# A helical minibinder against a Methanosarcinales nucleotidyltransferase

Our target is a nucleotidyltransferase from Methanosarcinales, or possibly one domain of it: MLTRKQIEKIALKNRVSLFTQERDYVQAVYLSLLYSKTIGLIAASLDHIFAEKVRALLVRGMARDLYDLWFLLERRVKPDIELINSKLALYDKSYSSEEMSERIAQLEKGWSKDLLPLLGVVVPYEVAAKRVVDGLMSVS

Our starting binder has 66 residues: MSDKDDEEKRRKISEILEEMQEYVQEYKEILARFDGDADLHELVEGLEKIAEKMEESQERLDKILS

A model of the two together, with the target as the first chain:
């Protein structure tokens, strides 16, 4: 997300680069803001999807849910504890790292059996589990 | 700067605006199709492609204004 200073810098850059017409300057600033807003909306959508997958892992506990969380973390999605808890509140739950660790541990035995038919080649359980446990420790 | 050059730049800026608005619509459509059973890779790739197109459009705008 762009800061106020960065927005002001873009506007000054565009002003220097624009014709002398005020209309062209305003339109260029609008386009730059549309760009930054859209990038922010994409990031927010991924944050919501991550939180939904945390809920899914805690509620239904499927290997695919752990895999999806690992995939999103590799794409640098950052966990948001407030958002995670908002999704869990619909199930009268709040996030517990102990419960998450237990759910993840339960998936080791069936990991390859459950995922290889769906994905063909799959990250080793230890790699995915460690990444997700480590990634979620920052929220608790 | 001639009136013809100014009008050409305005036309290009308007084209970029329409282009970015189409990318916003594509973003909404991608999210509307995602139901939790879809391949997450396909969703993320679609969103990343939109971000790339937006970046390319912003770069074209920067060149027009330079």
């Amino acid at each position: 997300m762009l800061t106020r200073k960065q927005i002001e810098k873009i506007a000054l850059k565009n002003r220097v680069s624009l014709f002398t017409q005020e209309r062209d300057y305003v339109q260029a600033v609008y386009l730059s803001l549309l760009y930054s807003k859209t990038i922010g909306l994409i990031a927010a959508s991924l944050d919501h999807i991550f939180a939904e997958k945390v809920r899914a892992l805690l509620v239904r506990g499927m290997a695919r849910d752990l895999y999806d969380l690992w995939f999103l973390l590799e794409r640098r999605v950052k966990p948001d504890i407030e958002l995670i808890n908002s999704k869990l509140a619909l199930y009268d739950k709040s996030y517990s790292s102990e419960e998450m660790s237990e759910r993840i541990a339960q998936l080791e035995k069936g990991w390859s059996k459950d995922l290889l038919p769906l994905l063909g080649v799959v990250v080793p359980y230890e790699v995915a589990a460690k990444r997700v446990v480590d990634g979620l420790m920052s929220v608790s | 700067m001639s009136d013809k050059d100014d009008e050409e730049k305005r036309r290009k800026i308007s084209e970029i605006l329409e282009e970015m608005q189409e990318y916003v619509q594509e973003y909404k459509e991608i999210l509307a199709r995602f139901d939790g059973d879809a391949d997450l890779h396909e969703l993320v790739e679609g969103l990343e492609k939109i971000a790339e197109k937006m970046e390319e459009s912003q770069e074209r705008l920067d060149k027009i204004l330079s």

The site is a largely hydrophobic stretch of helices, with target D24 and Q27 toward one end, target L31, Y35 and I42 along the middle, and target Y67, F71 and R75 toward the other end. The binder covers it with two helices joined by a loop.

Every structure and binding effect here is computed, not measured. Each mutant is built on the running best and compared with it.

## The aromatic patch and the binder's ends

We begin with H41W. Binder H41, on helix 2, hydrogen-bonds to target Y67 and rests against both that ring and target F71. Predicted binding with H41W worsens. The model cannot place this binder reliably, perhaps because tryptophan is too bulky to reproduce histidine's fit.

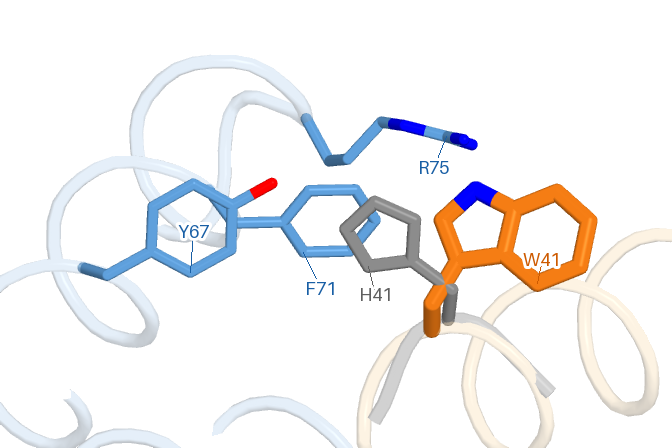
H41W beside target Y67, F71 and R75, with the old side chain gray, the new one orange and the target's residues blue. Throughout, dashed lines are the polar contacts of just the one model drawn; only those that persist from model to model count as bonds in the text.

Binder D5, on helix 1, has no lasting contact with the target. D5F is worth a look, because it doesn't move predicted binding despite the very different chemistry. Phenylalanine finds no partner either, which probably explains why.

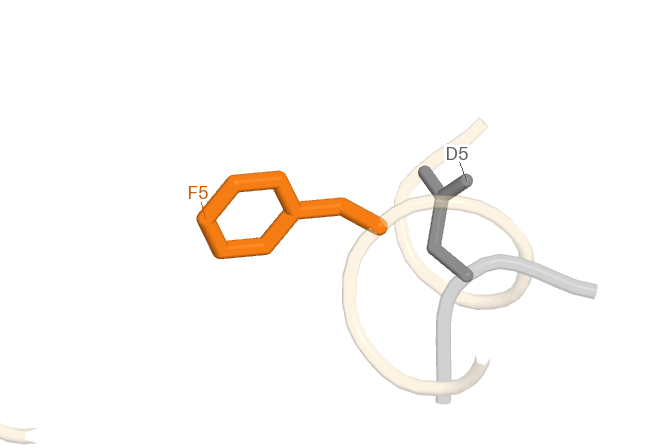
D5F, with no target residue near enough to draw.

Next comes M1F + L65V + S66E. Of the original residues, only binder L65 meets the target, at A28. Incorporating these substitutions is not expected to alter affinity. Valine only grazes target A28 and both termini stay free, so close packing here seems dispensable.

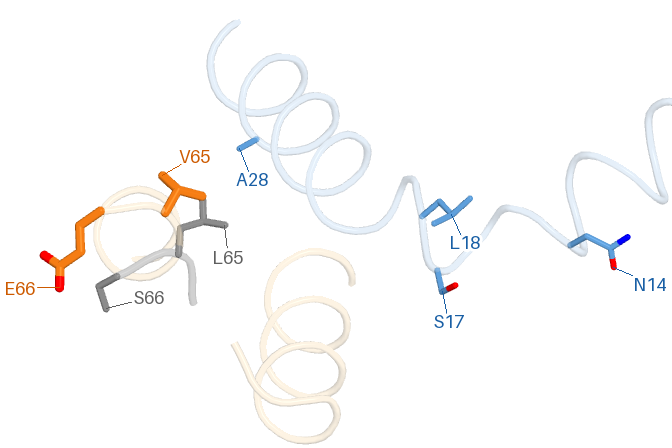
L65V + S66E, with target N14, S17, L18 and A28.

## Along the hydrophobic stretch

Now take I13L + Y27E + L31A. Binder I13 lies against target Q27, and binder L31 against target S45. Binder Y27 covers target L41 and I42, hydrogen-bonding to the former's backbone and to target S45. This mutant is predicted to engage the target less tightly than the running best does, and no dependable pose emerges. Trading a well-connected ring for a charge is my main suspect, but we cannot separate the substitutions.

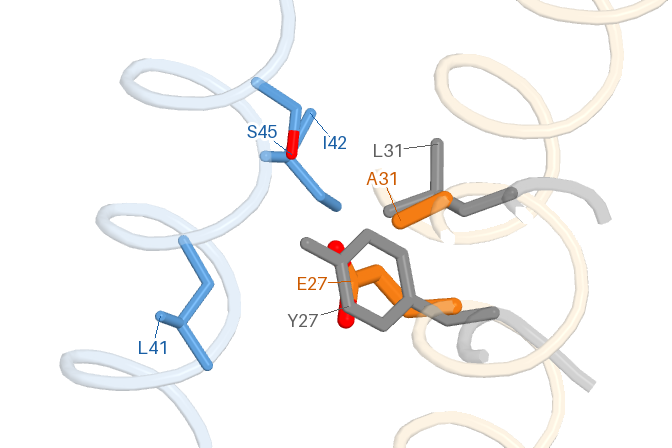
Y27E + L31A, with target L41, I42 and S45.

A51E replaces a helix 2 alanine that just brushes target I39 and I42. Engineered into the running best, it preserves modelled binding. Glutamate now lies against both isoleucines; possibly the added packing offsets the cost of bringing a charge near them.

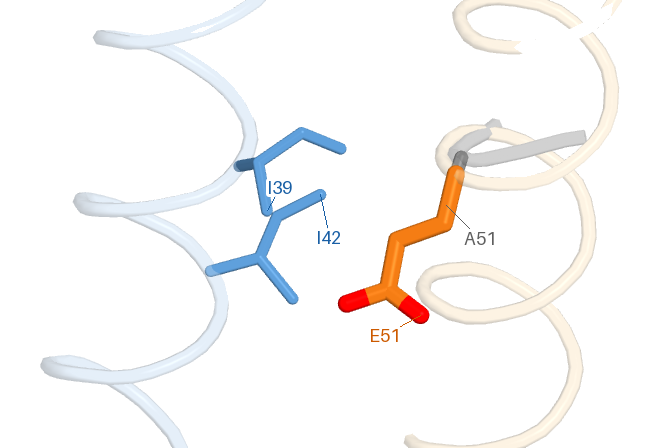
A51E beside target I39 and I42.

Consider K9R + I16Q + L17F, on helix 1. Binder K9 has no regular partner, while binder I16 and L17 both touch target L31, and the leucine also reaches target Y30. The combination tends to worsen predicted binding, and its placement becomes uncertain. Glutamine may weaken the hydrophobic contact, or phenylalanine may crowd it.

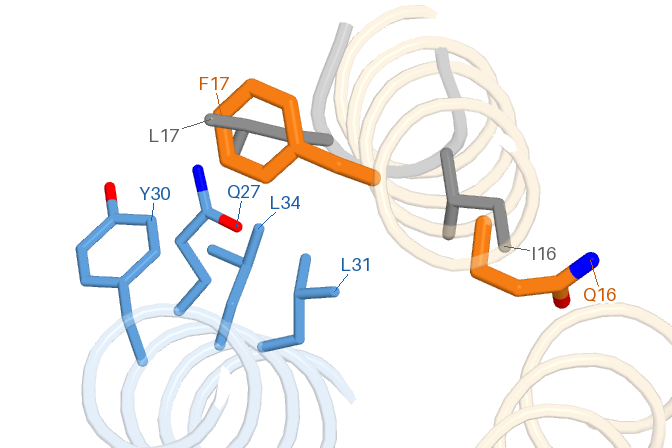
I16Q + L17F, with target Q27, Y30, L31 and L34.

In I13V + L40M + S66K, we change the isoleucine against target Q27, a helix 2 leucine against target D68, F71 and L72, and the free terminus. Computed binding holds. Valine and methionine keep the old contacts, methionine adds target I49 and K53, and the terminus stays free. Touching more need not mean binding better.

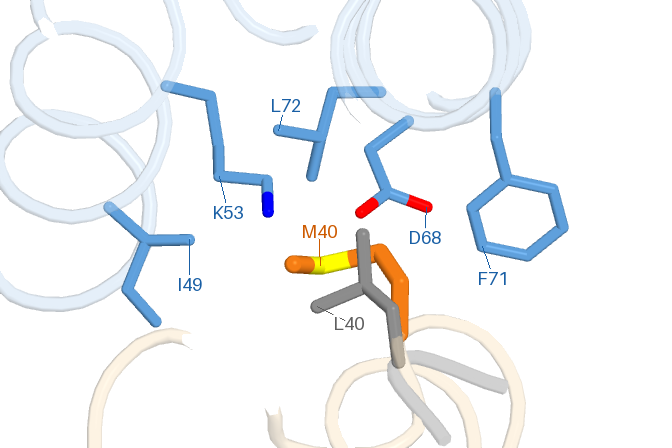
L40M among target I49, K53, D68, F71 and L72.

A51D returns us to the alanine skimming target I39 and I42. It deserves a look, because it severely impairs predicted binding, leaving no trustworthy pose. Aspartate is shorter than the tolerated glutamate, so its charge may be trapped beside the isoleucines. It is also a poorer helix former.

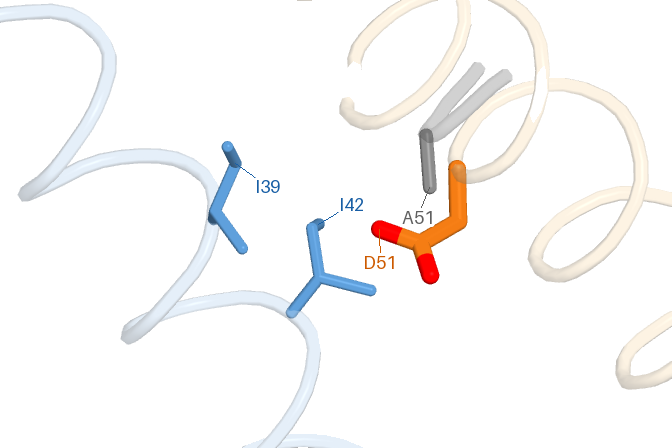
A51D beside target I39 and I42.

## The polar end of helix 1

Our running best is still the starting design. D6N neutralizes a binder aspartate with no settled target contact. Incorporating it should not alter affinity, according to the prediction. Asparagine is equally unengaged, so the charge seems to matter little here.

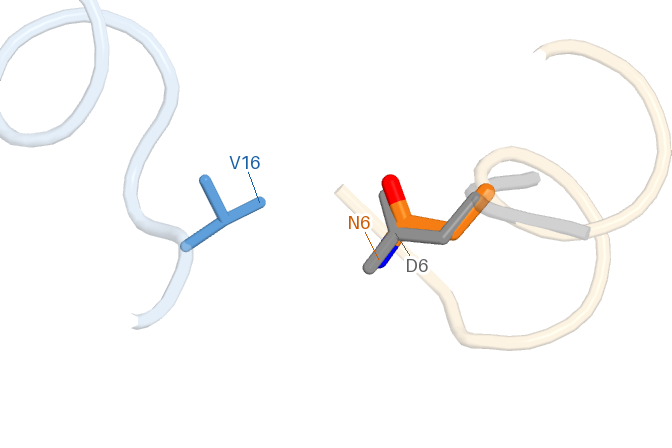
D6N near target V16, with the old binder laid onto the new pose.

R10H replaces an arginine that lies against target D24 and forms a salt bridge with it. The binder bearing R10H is predicted to engage the target more tightly than the running best does, so we carry it forward. Histidine hydrogen-bonds to target D24 and touches both it and target R23. Elsewhere, binder D6 gains a hydrogen bond to target S17, and binder I13 leaves target Q27. A shorter, mostly neutral side chain may sit more comfortably beside the target's arginine.

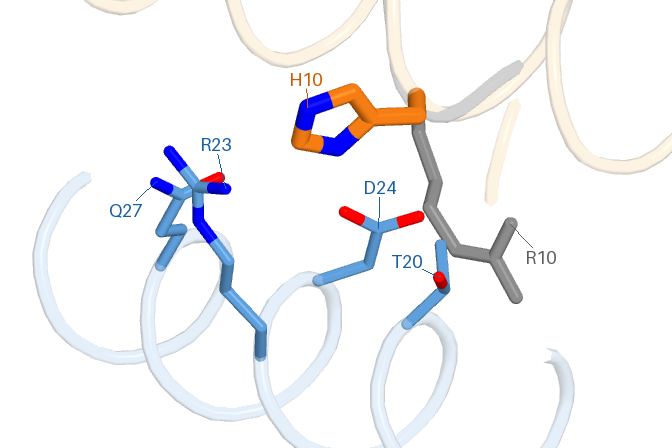
R10H with target T20, R23, D24 and Q27, the old binder laid onto the new pose.

## The middle of the site

A51L puts leucine where alanine lightly touches target I39 and I42. Engineered into the running best, it greatly loosens modelled binding, and the model offers no reliable arrangement. Hydrophobic neighbours do not guarantee room. Leucine and aspartate both branch nearer the backbone than glutamate does, so shape may be their shared problem.

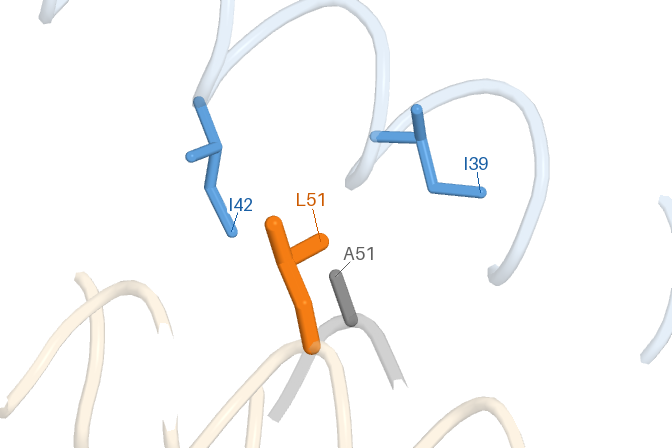
A51L beside target I39 and I42.

Consider Q58H, where the binder's glutamine hydrogen-bonds to target S32 and lies against target S32 and Y35. It tends to improve predicted binding, and it joins the running best. Histidine keeps both packing partners but loses the hydrogen bond. Its ring may suit the neighbouring tyrosine, though the contacts alone don't explain the gain.

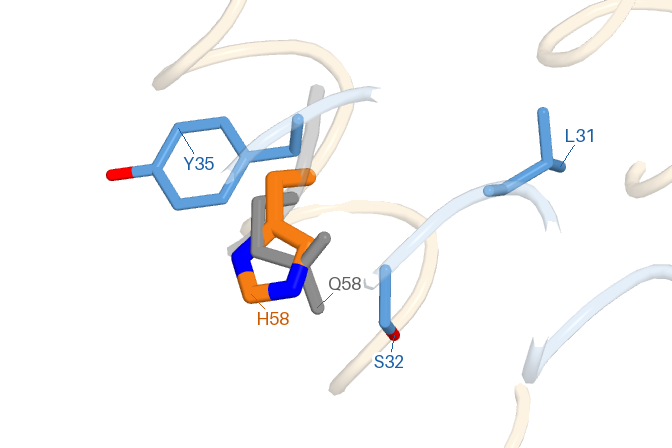
Q58H with target L31, S32 and Y35.

Now we have L17K + E45F + E55K. Binder L17 touches target Y30 and L31, binder E45 has no stable partner, and binder E55 grazes target Y35. Predicted binding improves, and we keep all three.

Binder K17 hydrogen-bonds to target Q27 and lies along it and target L31, while binder I16 loses its contact with that leucine. Binder F45 settles against target F71 and R75, and binder K55 still only skims target Y35. The hydrogen bond, the aromatic packing or the binder's reduced negative charge could each contribute; none is tested alone.

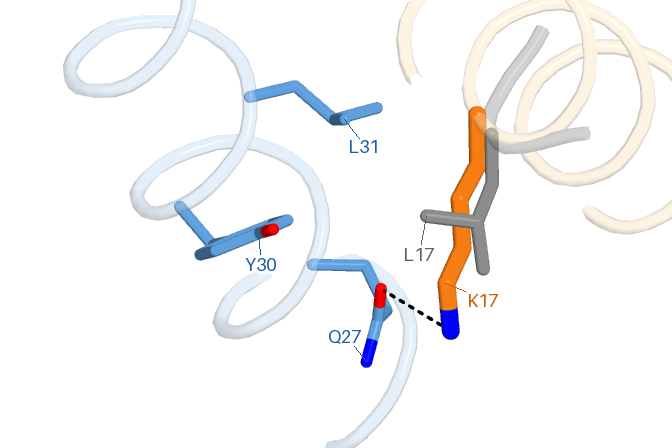
L17K with target Q27, Y30 and L31.

## Around the loop, and back along helix 1

L43V shortens a helix 2 leucine that rests on target I49. It merits a look, because it doesn't shift computed binding. Valine hardly reaches that isoleucine, suggesting this contact has some slack. We keep leucine.

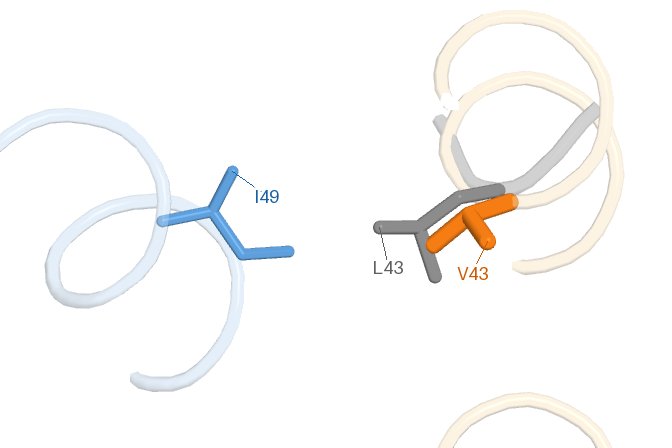
L43V beside target I49.

K17R changes the lysine that hydrogen-bonds to target Q27 and touches target L31. Incorporating it is predicted to leave affinity about the same, so lysine stays. Arginine contacts both residues without the hydrogen bond, and binder I13 regains target Q27. Either that bond matters little or the restored packing compensates.

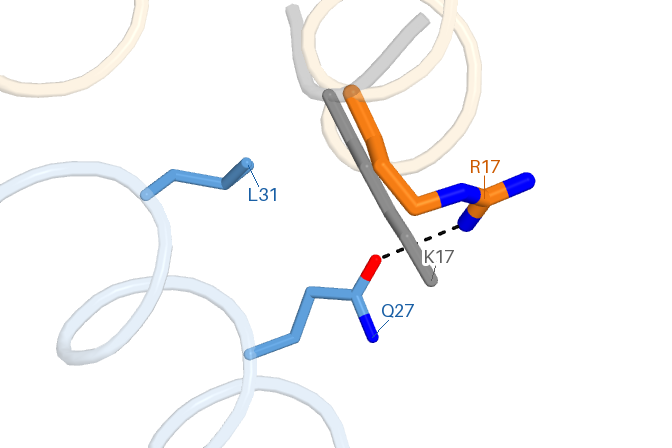
K17R with target Q27 and L31.

D37H replaces a loop aspartate that forms a salt bridge with target R60. This mutant is expected to engage the target about as tightly as the running best does, and we leave it aside. Histidine has no persistent partner, and the backbone hydrogen bond from binder G36 to target K53 also disappears. Perhaps competition from water makes these polar contacts worth little.

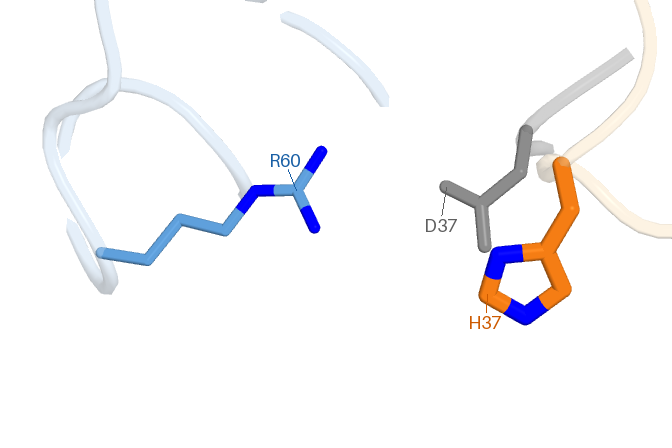
D37H near target R60.

## The whole interface

Our best design carries R10H + L17K + E45F + E55K + Q58H. It is predicted to bind far better than the start, with a confidently modelled interface.

Here is its sequence: MSDKDDEEKHRKISEIKEEMQEYVQEYKEILARFDGDADLHELVFGLEKIAEKMKESHERLDKILS

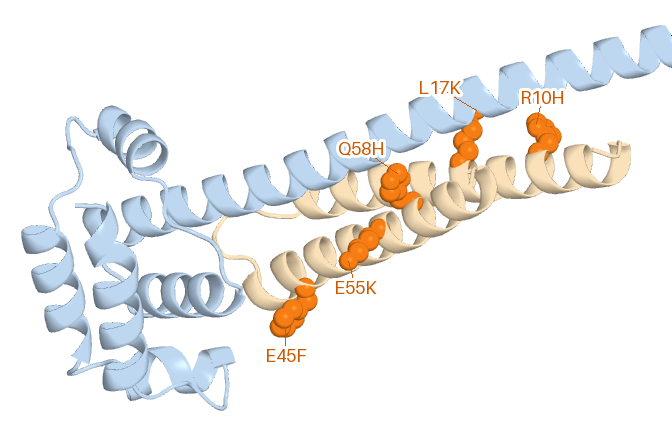
The final complex, with the target pale blue, the binder pale orange and side chains that differ from the start as orange spheres.

So what does this target want? The predictions favor a hydrophobic face with polar partners along it. Binder M20, V24, L40, V44, L47, I50, M54 and L61 supply much of that face, though of these we vary only position 40, which accepts methionine. Binder Y27 and H41 combine ring packing with hydrogen bonds and look worth keeping, with the more direct evidence for H41.

The predictions also favor histidine at binder position 10, facing target R23 and D24, and at position 58, facing target S32 and Y35. They favor binder K17, F45 and K55 as a group, with arginine serving about as well at 17.

They argue against aspartate or leucine at binder position 51, where alanine suffices and glutamate is tolerated, and against tryptophan at 41. They also disfavor I13L + Y27E + L31A and K9R + I16Q + L17F as combinations. At the binder's termini, at positions 5, 6 and 43, and at the loop's salt bridge, the substitutions we have seen make little predicted difference.